# Minibinder interface with a Neisseriales acyl-CoA thioesterase

Target, an acyl-CoA thioesterase from Neisseriales: MAMHSKKLLHSHEFAIRWGDLDAYNHLNNTAYFLYVQEARFELMRHYNLAYDGKAQSAPILLHTSFSFKKQVNYPETILIETYLVKVERKKVFLEHVVKSATHPDLIYGLCEALVMWYDFERNVTVNPPEEIYHL

Starting binder, 88 residues: SDDDDDDKVTMYMVLRKDGTVDVTLERSDGKEVTFSFKAKNLDELYKKAAYFLSSYFGFDSPFFSFSLYSFFDDDGNFHIYVVVKRRN

This is the structural model for those sequences.
């Protein structure tokens, strides 16, 4: 495998919501999924690729995995960095780093994501928008 | 591979076109729970699923992993397979 550097595409800050904490003032582990999902939506908006309700296709998350490193306590602002790992035909491979916005050496978790575009009318996967291939 | 499942919880969900979500949850000890709920869209589905996993099965250890696989079938139903594993 070629040792390719991953490319930072986007970063976004999220103030942790009180309602996402467990009784011990820790961010619920599944809430990471939801924050990272919002980061992917913000990435798409940044590149003018956001689904607007009129497009024939929209991105779907075929696979994701999370490695949780440290607990997040409220109050906190997290920074989610999204990296492009590679694009293979229809498959877009992303990596997300969840860290403290105010203490950048503090890594809370790592996420891998595989995204494809799905045509709802034809019920098939399709190529991502052409812009994806030029990132 | 034969010892990979000791601390595994698997949740399988199907969101149907009428908004019904059928859930099968399987623990590593072989116990299975099934139930259903309503979700009007994928956002609501993900939020309810995350809350259920967090509230009822106690995955607060910093050493576990979370994997999700999903797809639409030929009838337009949305399938989600979630695996939560604790690292030892």
């Amino acid at each position: 495998m070629a040792m390719h550097s991953k490319k930072l595409l986007h970063s976004h800050e999220f103030a942790i919501r009180w309602g996402d904490l467990d009784a011990y003032n820790h961010l619920n582990n599944t809430a990471y999924f939801l924050y990272v999902q919002e980061a992917r939506f913000e990435l798409m908006r940044h590149y003018n690729l956001a689904y607007d309700g009129k497009a024939q296709s929209a991105p779907i998350l075929l696979h994701t995995s999370f490695s949780f490193k440290k607990q997040v306590n409220y109050p906190e602002t997290i920074l989610i960095e999204t990296y492009l790992v590679k694009v293979e035909r229809k498959k877009v491979f992303l990596e997300h780093v969840v860290k403290s916005a105010t203490h950048p050496d503090l890594i809370y978790g790592l996420c891998e994501a595989l995204v494809m575009w799905y045509d709802f009318e034809r019920n098939v996967t399709v190529n991502p928008p052409e812009e994806i291939y030029h990132l | 591979s034969d010892d990979d499942d000791d601390d595994k919880v698997t949740m399988y969900m199907v969101l149907r076109k009428d908004g019904t979500v059928d859930v099968t949850l399987e623990r590593s000890d072989g116990k299975e729970v099934t139930f259903s709920f309503k979700a009007k869209n994928l956002d609501e589905l993900y939020k309810k699923a995350a809350y259920f996993l967090s509230s009822y099965f106690g995955f607060d250890s910093p050493f576990f992993s979370f994997s999700l696989y999903s797809f639409f079938d030929d009838d337009g139903n949305f399938h989600i397979y979630v695996v939560v594993k604790r690292r030892n």

The site includes a target helix bearing Asn29, Thr30, Phe33, Leu34 and Gln37, a target strand running from Ile60 to Phe68, and nearby loops. The binder lays its first helix against the target helix and pairs its fourth strand with the target strand through backbone hydrogen bonds. Residues belong to the binder unless marked as the target's.

All structures, and the effect of each sequence change, are inferred by computation rather than measured. Each step is compared with the parent sequence, the best design up to that point, and its substitutions are carried forward only if predicted binding improves.

## The helix and the paired strand

Step 1 puts serine in place of Tyr46, threonine in place of Ser67 and alanine in place of Ser70. Tyr46 rests on target Phe33 and Gln37, Ser67 grazes the target strand, and Ser70 hydrogen-bonds to its backbone. Predicted binding is weaker, and the variant has no reliable placement on the target. Losing the large ring is a plausible cause, though the substitutions are not tested separately.

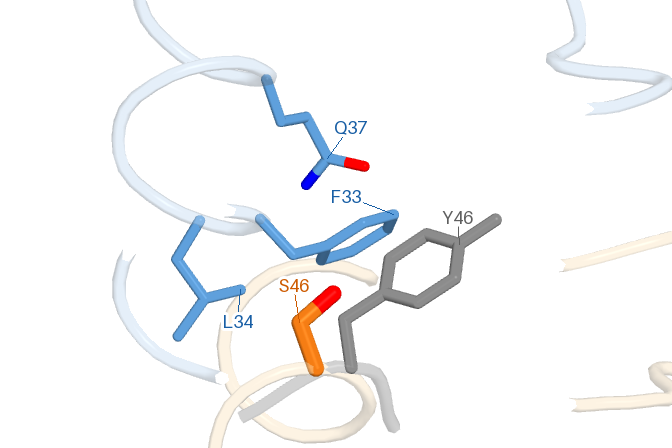
Serine in place of Tyr46, overlaid on the parent's pose, with the old side chain gray, the new one orange and target Phe33, Leu34 and Gln37 blue. Dashes in these pictures mark polar contacts in a single prediction; a bond that most other predictions lack is treated as absent in the text.

Step 2 tries glycine in place of Pro62, a loop residue that only brushes target Phe68 and Gln71. Predicted binding is essentially unchanged. Glycine makes similarly faint contact, and Tyr69 loses its hydrogen bond to target His63. Proline's rigidity seems to matter little here.

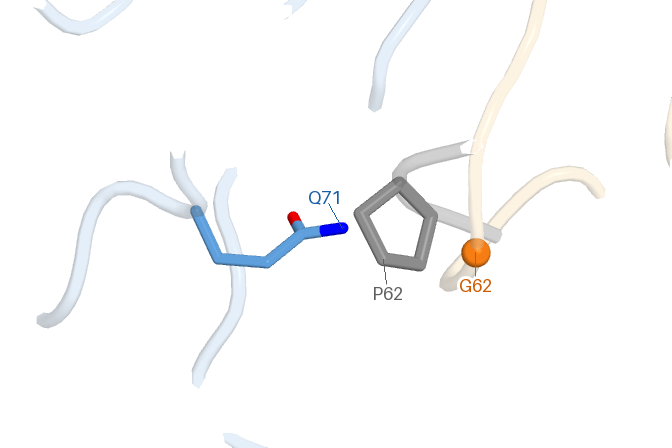
Glycine in place of Pro62 near target Gln71, with the old binder overlaid on the new pose.

Step 3 has methionine in place of Leu53, which lies against target Thr30, and phenylalanine in place of Leu68, which touches target Phe33 and Thr64. The result is weaker predicted binding. Both positions stay hydrophobic, but no dependable pose emerges to show which fits poorly.

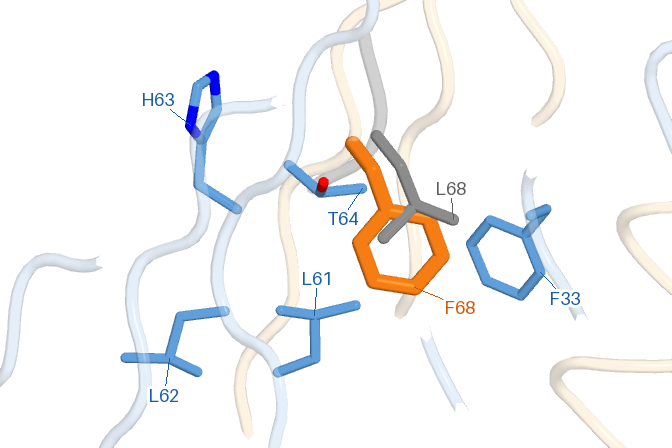
Phenylalanine in place of Leu68, with target Phe33 and Leu61 to Thr64.

Step 4 brings asparagine in place of Ser54 and leucine in place of Phe66. The serine hydrogen-bonds to target Asn28, and the phenylalanine sits among target Phe33, Phe66 and Phe68. Predicted binding is stronger, making this the parent sequence. Asn54 lies against target Asn28 and hydrogen-bonds to target Thr30, while Leu66 keeps the strand pairing and touches target Phe66 and Phe68. The amide's longer reach or the smaller leucine may let the surfaces settle together.

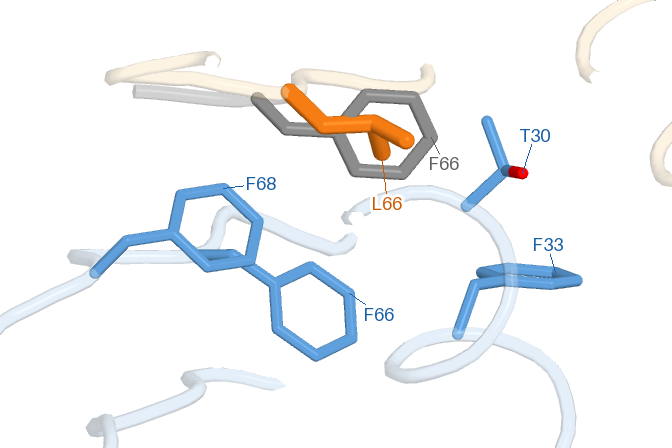
Leucine in place of Phe66, with target Thr30, Phe33, Phe66 and Phe68.

Step 5 combines leucine in place of Ser65, isoleucine in place of Leu68 and asparagine in place of Ser70. Ser65 hardly meets the target, Leu68 contacts target Phe33 and Thr64, and Ser70 bonds to the backbone of target Leu61 and Leu62. Predicted binding is much weaker, with no trustworthy pose. Branching at 68 or extra bulk at 70 could disturb the pairing.

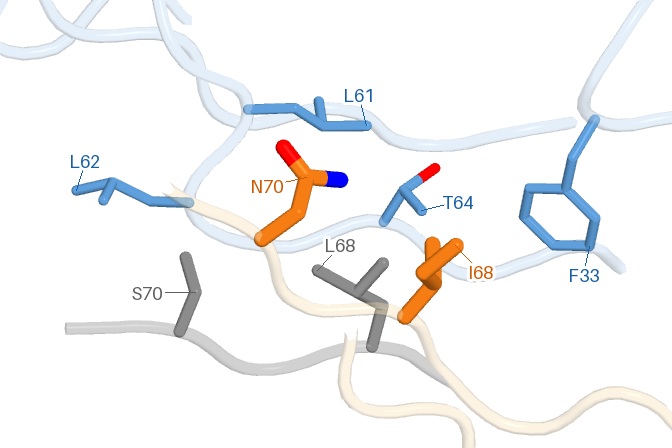
Isoleucine in place of Leu68 and asparagine in place of Ser70, with target Phe33, Leu61, Leu62 and Thr64.

Step 6 uses tyrosine in place of Leu66, which touches target Phe66 and Phe68, and leucine in place of Tyr69, which lies on target His63. Predicted binding weakens. Tyr66 reaches target Phe33 and Thr64 but leaves target Phe68, and Leu69 still meets the histidine. Asn54 and Phe63 also lose contacts, so a ring at 66 may shift its neighbors.

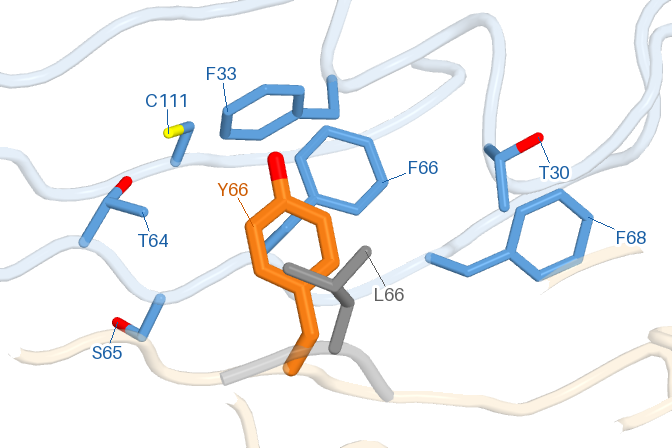
Tyrosine in place of Leu66, with target Thr30, Phe33, Thr64, Phe66 and Phe68.

Step 7 is asparagine in place of Ser67, which skims target Thr64 and Ser65. Predicted binding strengthens, and Asn67 joins the parent sequence. It settles against target Ser65, although Leu68 loses a backbone bond to target His63. A longer polar side chain probably covers this polar patch better.

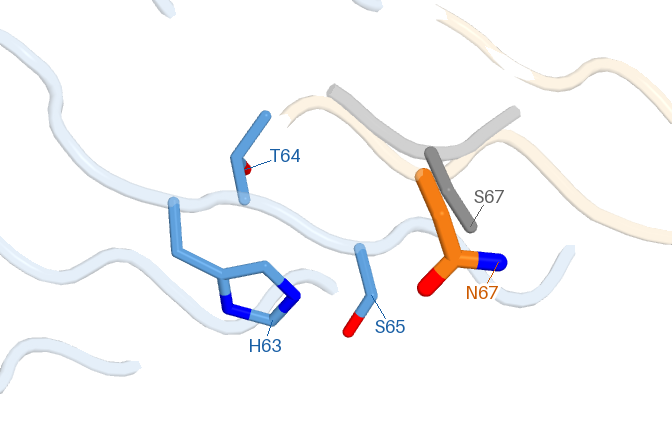
Asparagine in place of Ser67, with target His63, Thr64 and Ser65.

Step 8 places tryptophan in place of Tyr69, the ring on target His63. Predicted binding stays about level, so tyrosine remains. Tryptophan rests on the same histidine and finds no new partner for its extra surface.

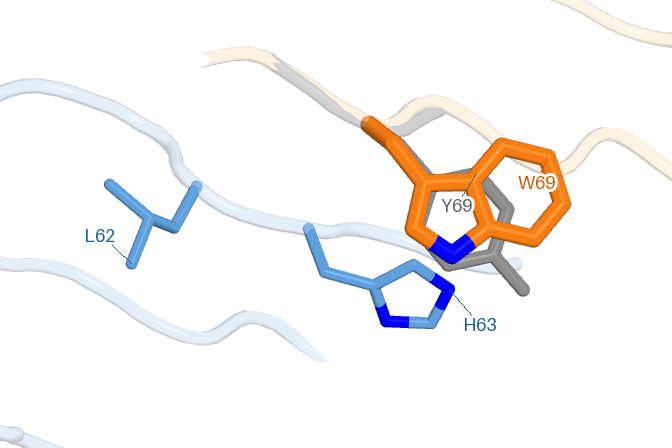
Tryptophan in place of Tyr69, with target Leu62 and His63.

## Around target Phe33 and Leu34

Step 9 tests valine in place of Ala50, which touches target Leu34. This gives weaker predicted binding. Valine meets target Thr30 and Phe33 instead, while Leu53 loses target Thr30 and Leu68 loses target Thr64. With these particular neighbors, the added bulk seems to displace other contacts.

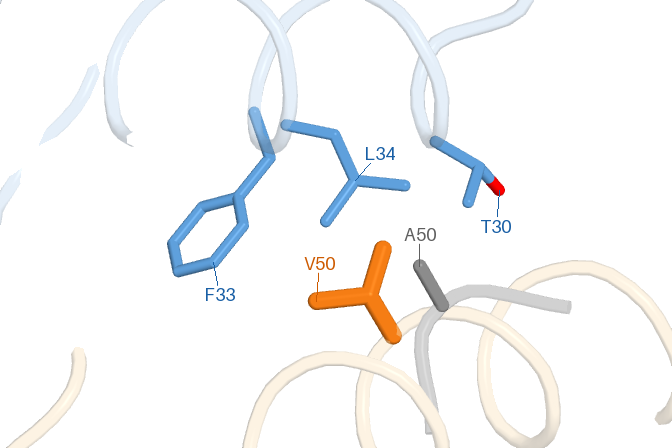
Valine in place of Ala50, with target Thr30, Phe33 and Leu34.

Step 10 pairs tyrosine in place of Leu68 with alanine in place of Ser70. The leucine touches target Phe33 and Thr64, and the serine hydrogen-bonds to the backbone of target Leu61. Predicted binding is stronger, and both are kept. Tyr68 spreads across target Phe33 and Leu61 to Thr64 and now supplies the bond to Leu61, while Ala70 preserves the pairing with target Leu62. The tyrosine hydroxyl appears to take over the serine's role, which phenylalanine in step 3 could not do.

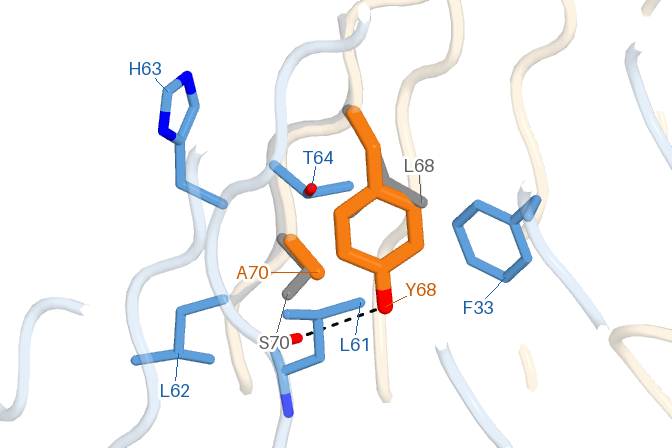
Tyrosine in place of Leu68 and alanine in place of Ser70, with target Phe33 and Leu61 to Thr64.

Step 11 introduces methionine in place of Ala49, glutamine in place of Phe64 and lysine in place of Tyr81. Only Phe64 has a steady contact, a backbone pairing with target Phe68. The trio enters the parent sequence with stronger predicted binding. Met49 reaches target Phe33, Gln64 keeps the pairing, and Lys81 stays off the interface. Flexible, greasy methionine suits an aromatic partner and may explain the gain, but it is not tested alone.

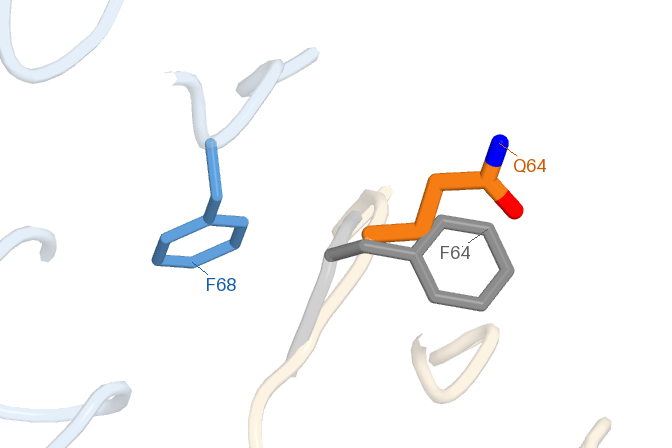
Glutamine in place of Phe64, beside target Phe68.

## The loops and their neighboring contacts

Step 12 has isoleucine in place of Leu42, asparagine in place of Phe59, serine in place of Asn67 and methionine in place of Tyr69. The old residues touch target Ile60, Asp22, Ser65 (lightly) and His63, respectively. Predicted binding is far weaker. Ile42 nearly loses its partner, the others keep theirs, and Tyr68 loses its bond to target Leu61. That indirect loss may contribute, as may undoing step 7.

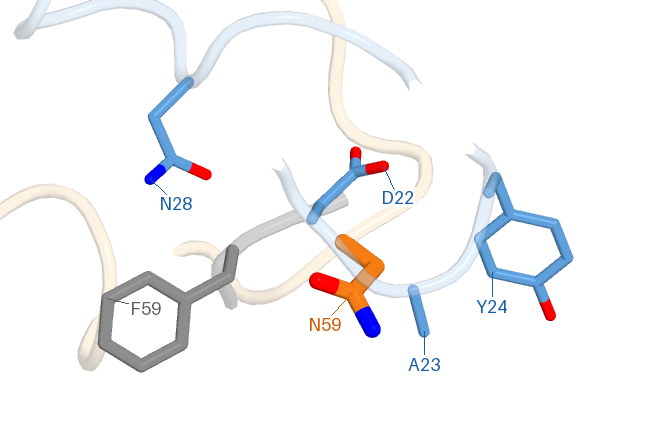
Asparagine in place of Phe59, with target Asp22, Ala23, Tyr24 and Asn28.

Step 13 sets arginine in place of Lys47, valine in place of Ala50, aspartate in place of Ser61 and glutamate in place of Asp75. Lys47 grazes target Leu34, Ala50 rests on it, Ser61 makes a backbone bond to target Asn29, and Asp75 has no steady partner. Predicted binding comes out stronger, and all four are retained. Val50 spans target Thr30 and Leu34, Arg47 and Glu75 make only glancing contact, and Asp61 makes no lasting one. Unlike in step 9, Leu53 keeps its contact. Valine may fit better with Met49 and Tyr68 present, or the accompanying substitutions may supply the gain.

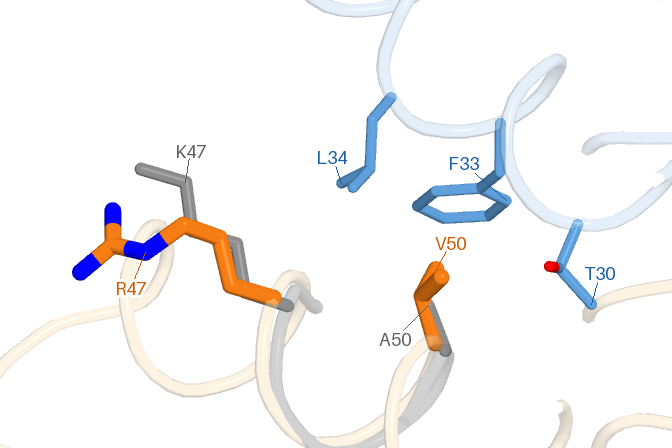
Valine in place of Ala50 and arginine in place of Lys47, with target Thr30, Phe33 and Leu34.

Step 14 puts methionine in place of Phe63, which nestles against target Asn29, Thr30 and Phe68, and leucine in place of Ser65, which brushes target Phe66 and Phe68. Much weaker predicted binding follows. Both new residues keep the same partners, so direct contacts do not explain the drop. Phe59 does leave target Ala23 and Tyr24, suggesting that the loop shifts.

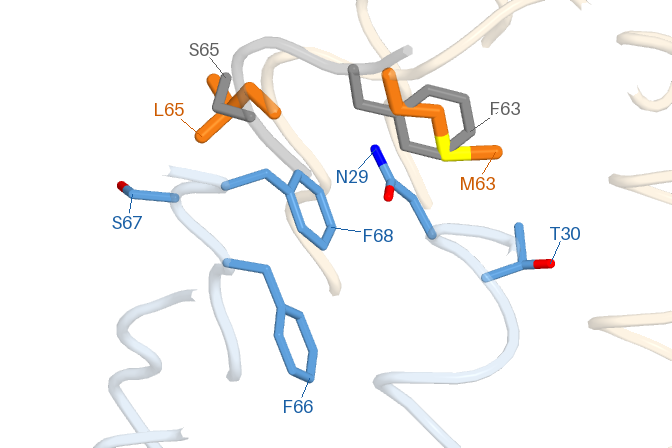
Methionine in place of Phe63 and leucine in place of Ser65, with target Asn29, Thr30 and Phe66 to Phe68.

Step 15 tries alanine in place of Leu53, which covers target Thr30, and valine in place of Leu66, which meets target Phe66 and Phe68. Predicted binding weakens sharply. Ala53 scarcely reaches the threonine, Val66 keeps its partners, and Asn54 and Phe59 lose contacts. The shorter side chains probably leave this region underfilled.

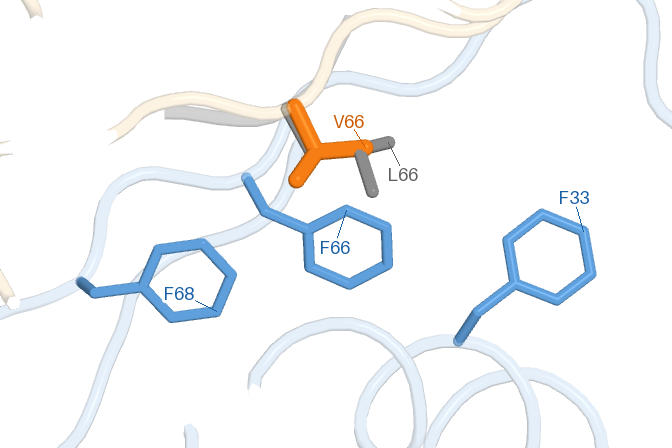
Valine in place of Leu66, with target Phe33, Phe66 and Phe68.

Step 16 takes threonine in place of Asn67, lightly touching target Thr64 and Ser65, and leucine in place of Tyr68, which spans target Phe33 and Leu61 to Thr64. Predicted binding is weaker. Thr67 only skims the strand, and Leu68 retains just target Phe33 and the backbone pairing. Tyr46 picks up the bond to target Leu61, but this apparently cannot replace the lost ring contacts.

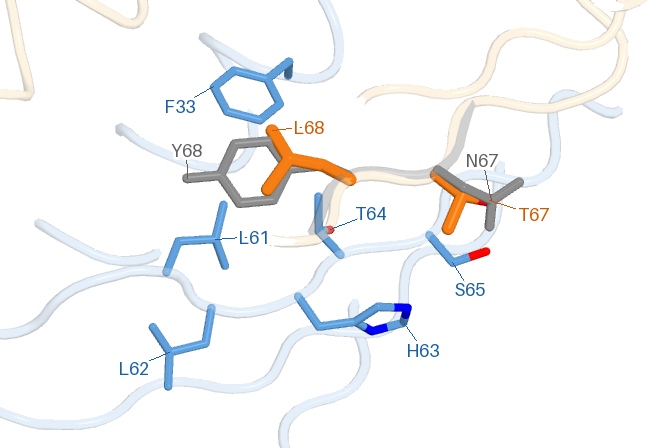
Leucine in place of Tyr68 and threonine in place of Asn67, with target Phe33 and Leu61 to Ser65.

Step 17 combines isoleucine in place of Val50, tryptophan in place of Phe59, leucine in place of Ala70 and tyrosine in place of Asp74. The old residues respectively contact target Thr30 and Leu34, target Ala23 and Tyr24, the backbone of target Leu62, and target Asn123. Predicted binding is far weaker. Ile50 keeps its partners, Trp59 moves to target Asn28, and Tyr74 has no steady contact. Leu70 presses on target Leu61 and Leu62 while Tyr68 loses its bond there, which suggests crowding.

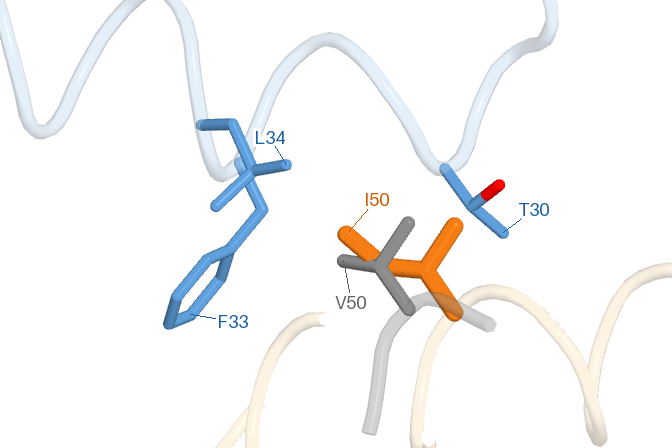
Isoleucine in place of Val50, with target Thr30, Phe33 and Leu34.

Step 18 has tryptophan in place of Phe59, which lies on target Ala23 and Tyr24, and histidine in place of Arg87, which hydrogen-bonds to the backbone of target Phe68. The pair gives weaker predicted binding. Trp59 trades target Tyr24 for Asp22, and the shorter His87 loses the bond. Either could be responsible.

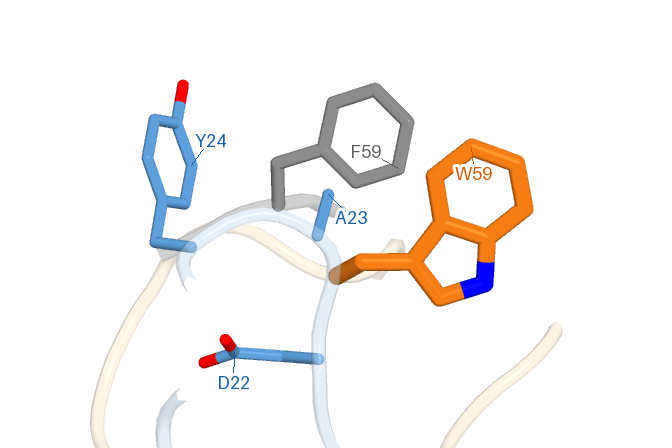
Tryptophan in place of Phe59, with target Asp22, Ala23 and Tyr24.

## The interface as a whole

The best design comes from step 13 and carries the substitutions of steps 4, 7, 10, 11 and 13. Its predicted binding is far stronger than the starting binder's, and its interface is modelled with confidence.

Final binder: SDDDDDDKVTMYMVLRKDGTVDVTLERSDGKEVTFSFKAKNLDELYRKMVYFLNSYFGFDDPFQSLNYYAFFDDEGNFHIKVVVKRRN

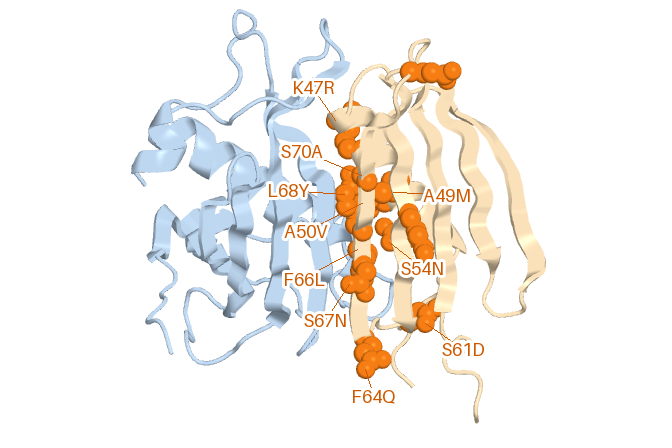
The final complex, with the target pale blue, the binder pale orange and side chains that differ from the start as orange spheres.

The predictions favor a strand paired through binder positions 64, 66, 68 and 70 with target Phe68, Phe66, Thr64 and Leu62. Along it, they prefer leucine at 66, asparagine at 67, and tyrosine at 68 with a small residue at 70, leaving room for a hydrogen bond to target Leu61. Tyrosine and tryptophan serve equally at 69, and Phe72 covers target Ile60, Tyr118 and Phe120.

On the helix, they favor Tyr46 and Met49 against target Phe33, Val50 and Leu53 over target Thr30, and an amide at 54 to hydrogen-bond with that threonine. Valine at 50 appears to depend on its surroundings. In the loops, they favor keeping Phe59, Phe63 and Arg87.

The predictions argue against shrinking 46 or 53, putting tyrosine or valine at 66, and adding bulk at 59, 65 or 70. These warnings come from combined substitutions, so each is tentative for any single position.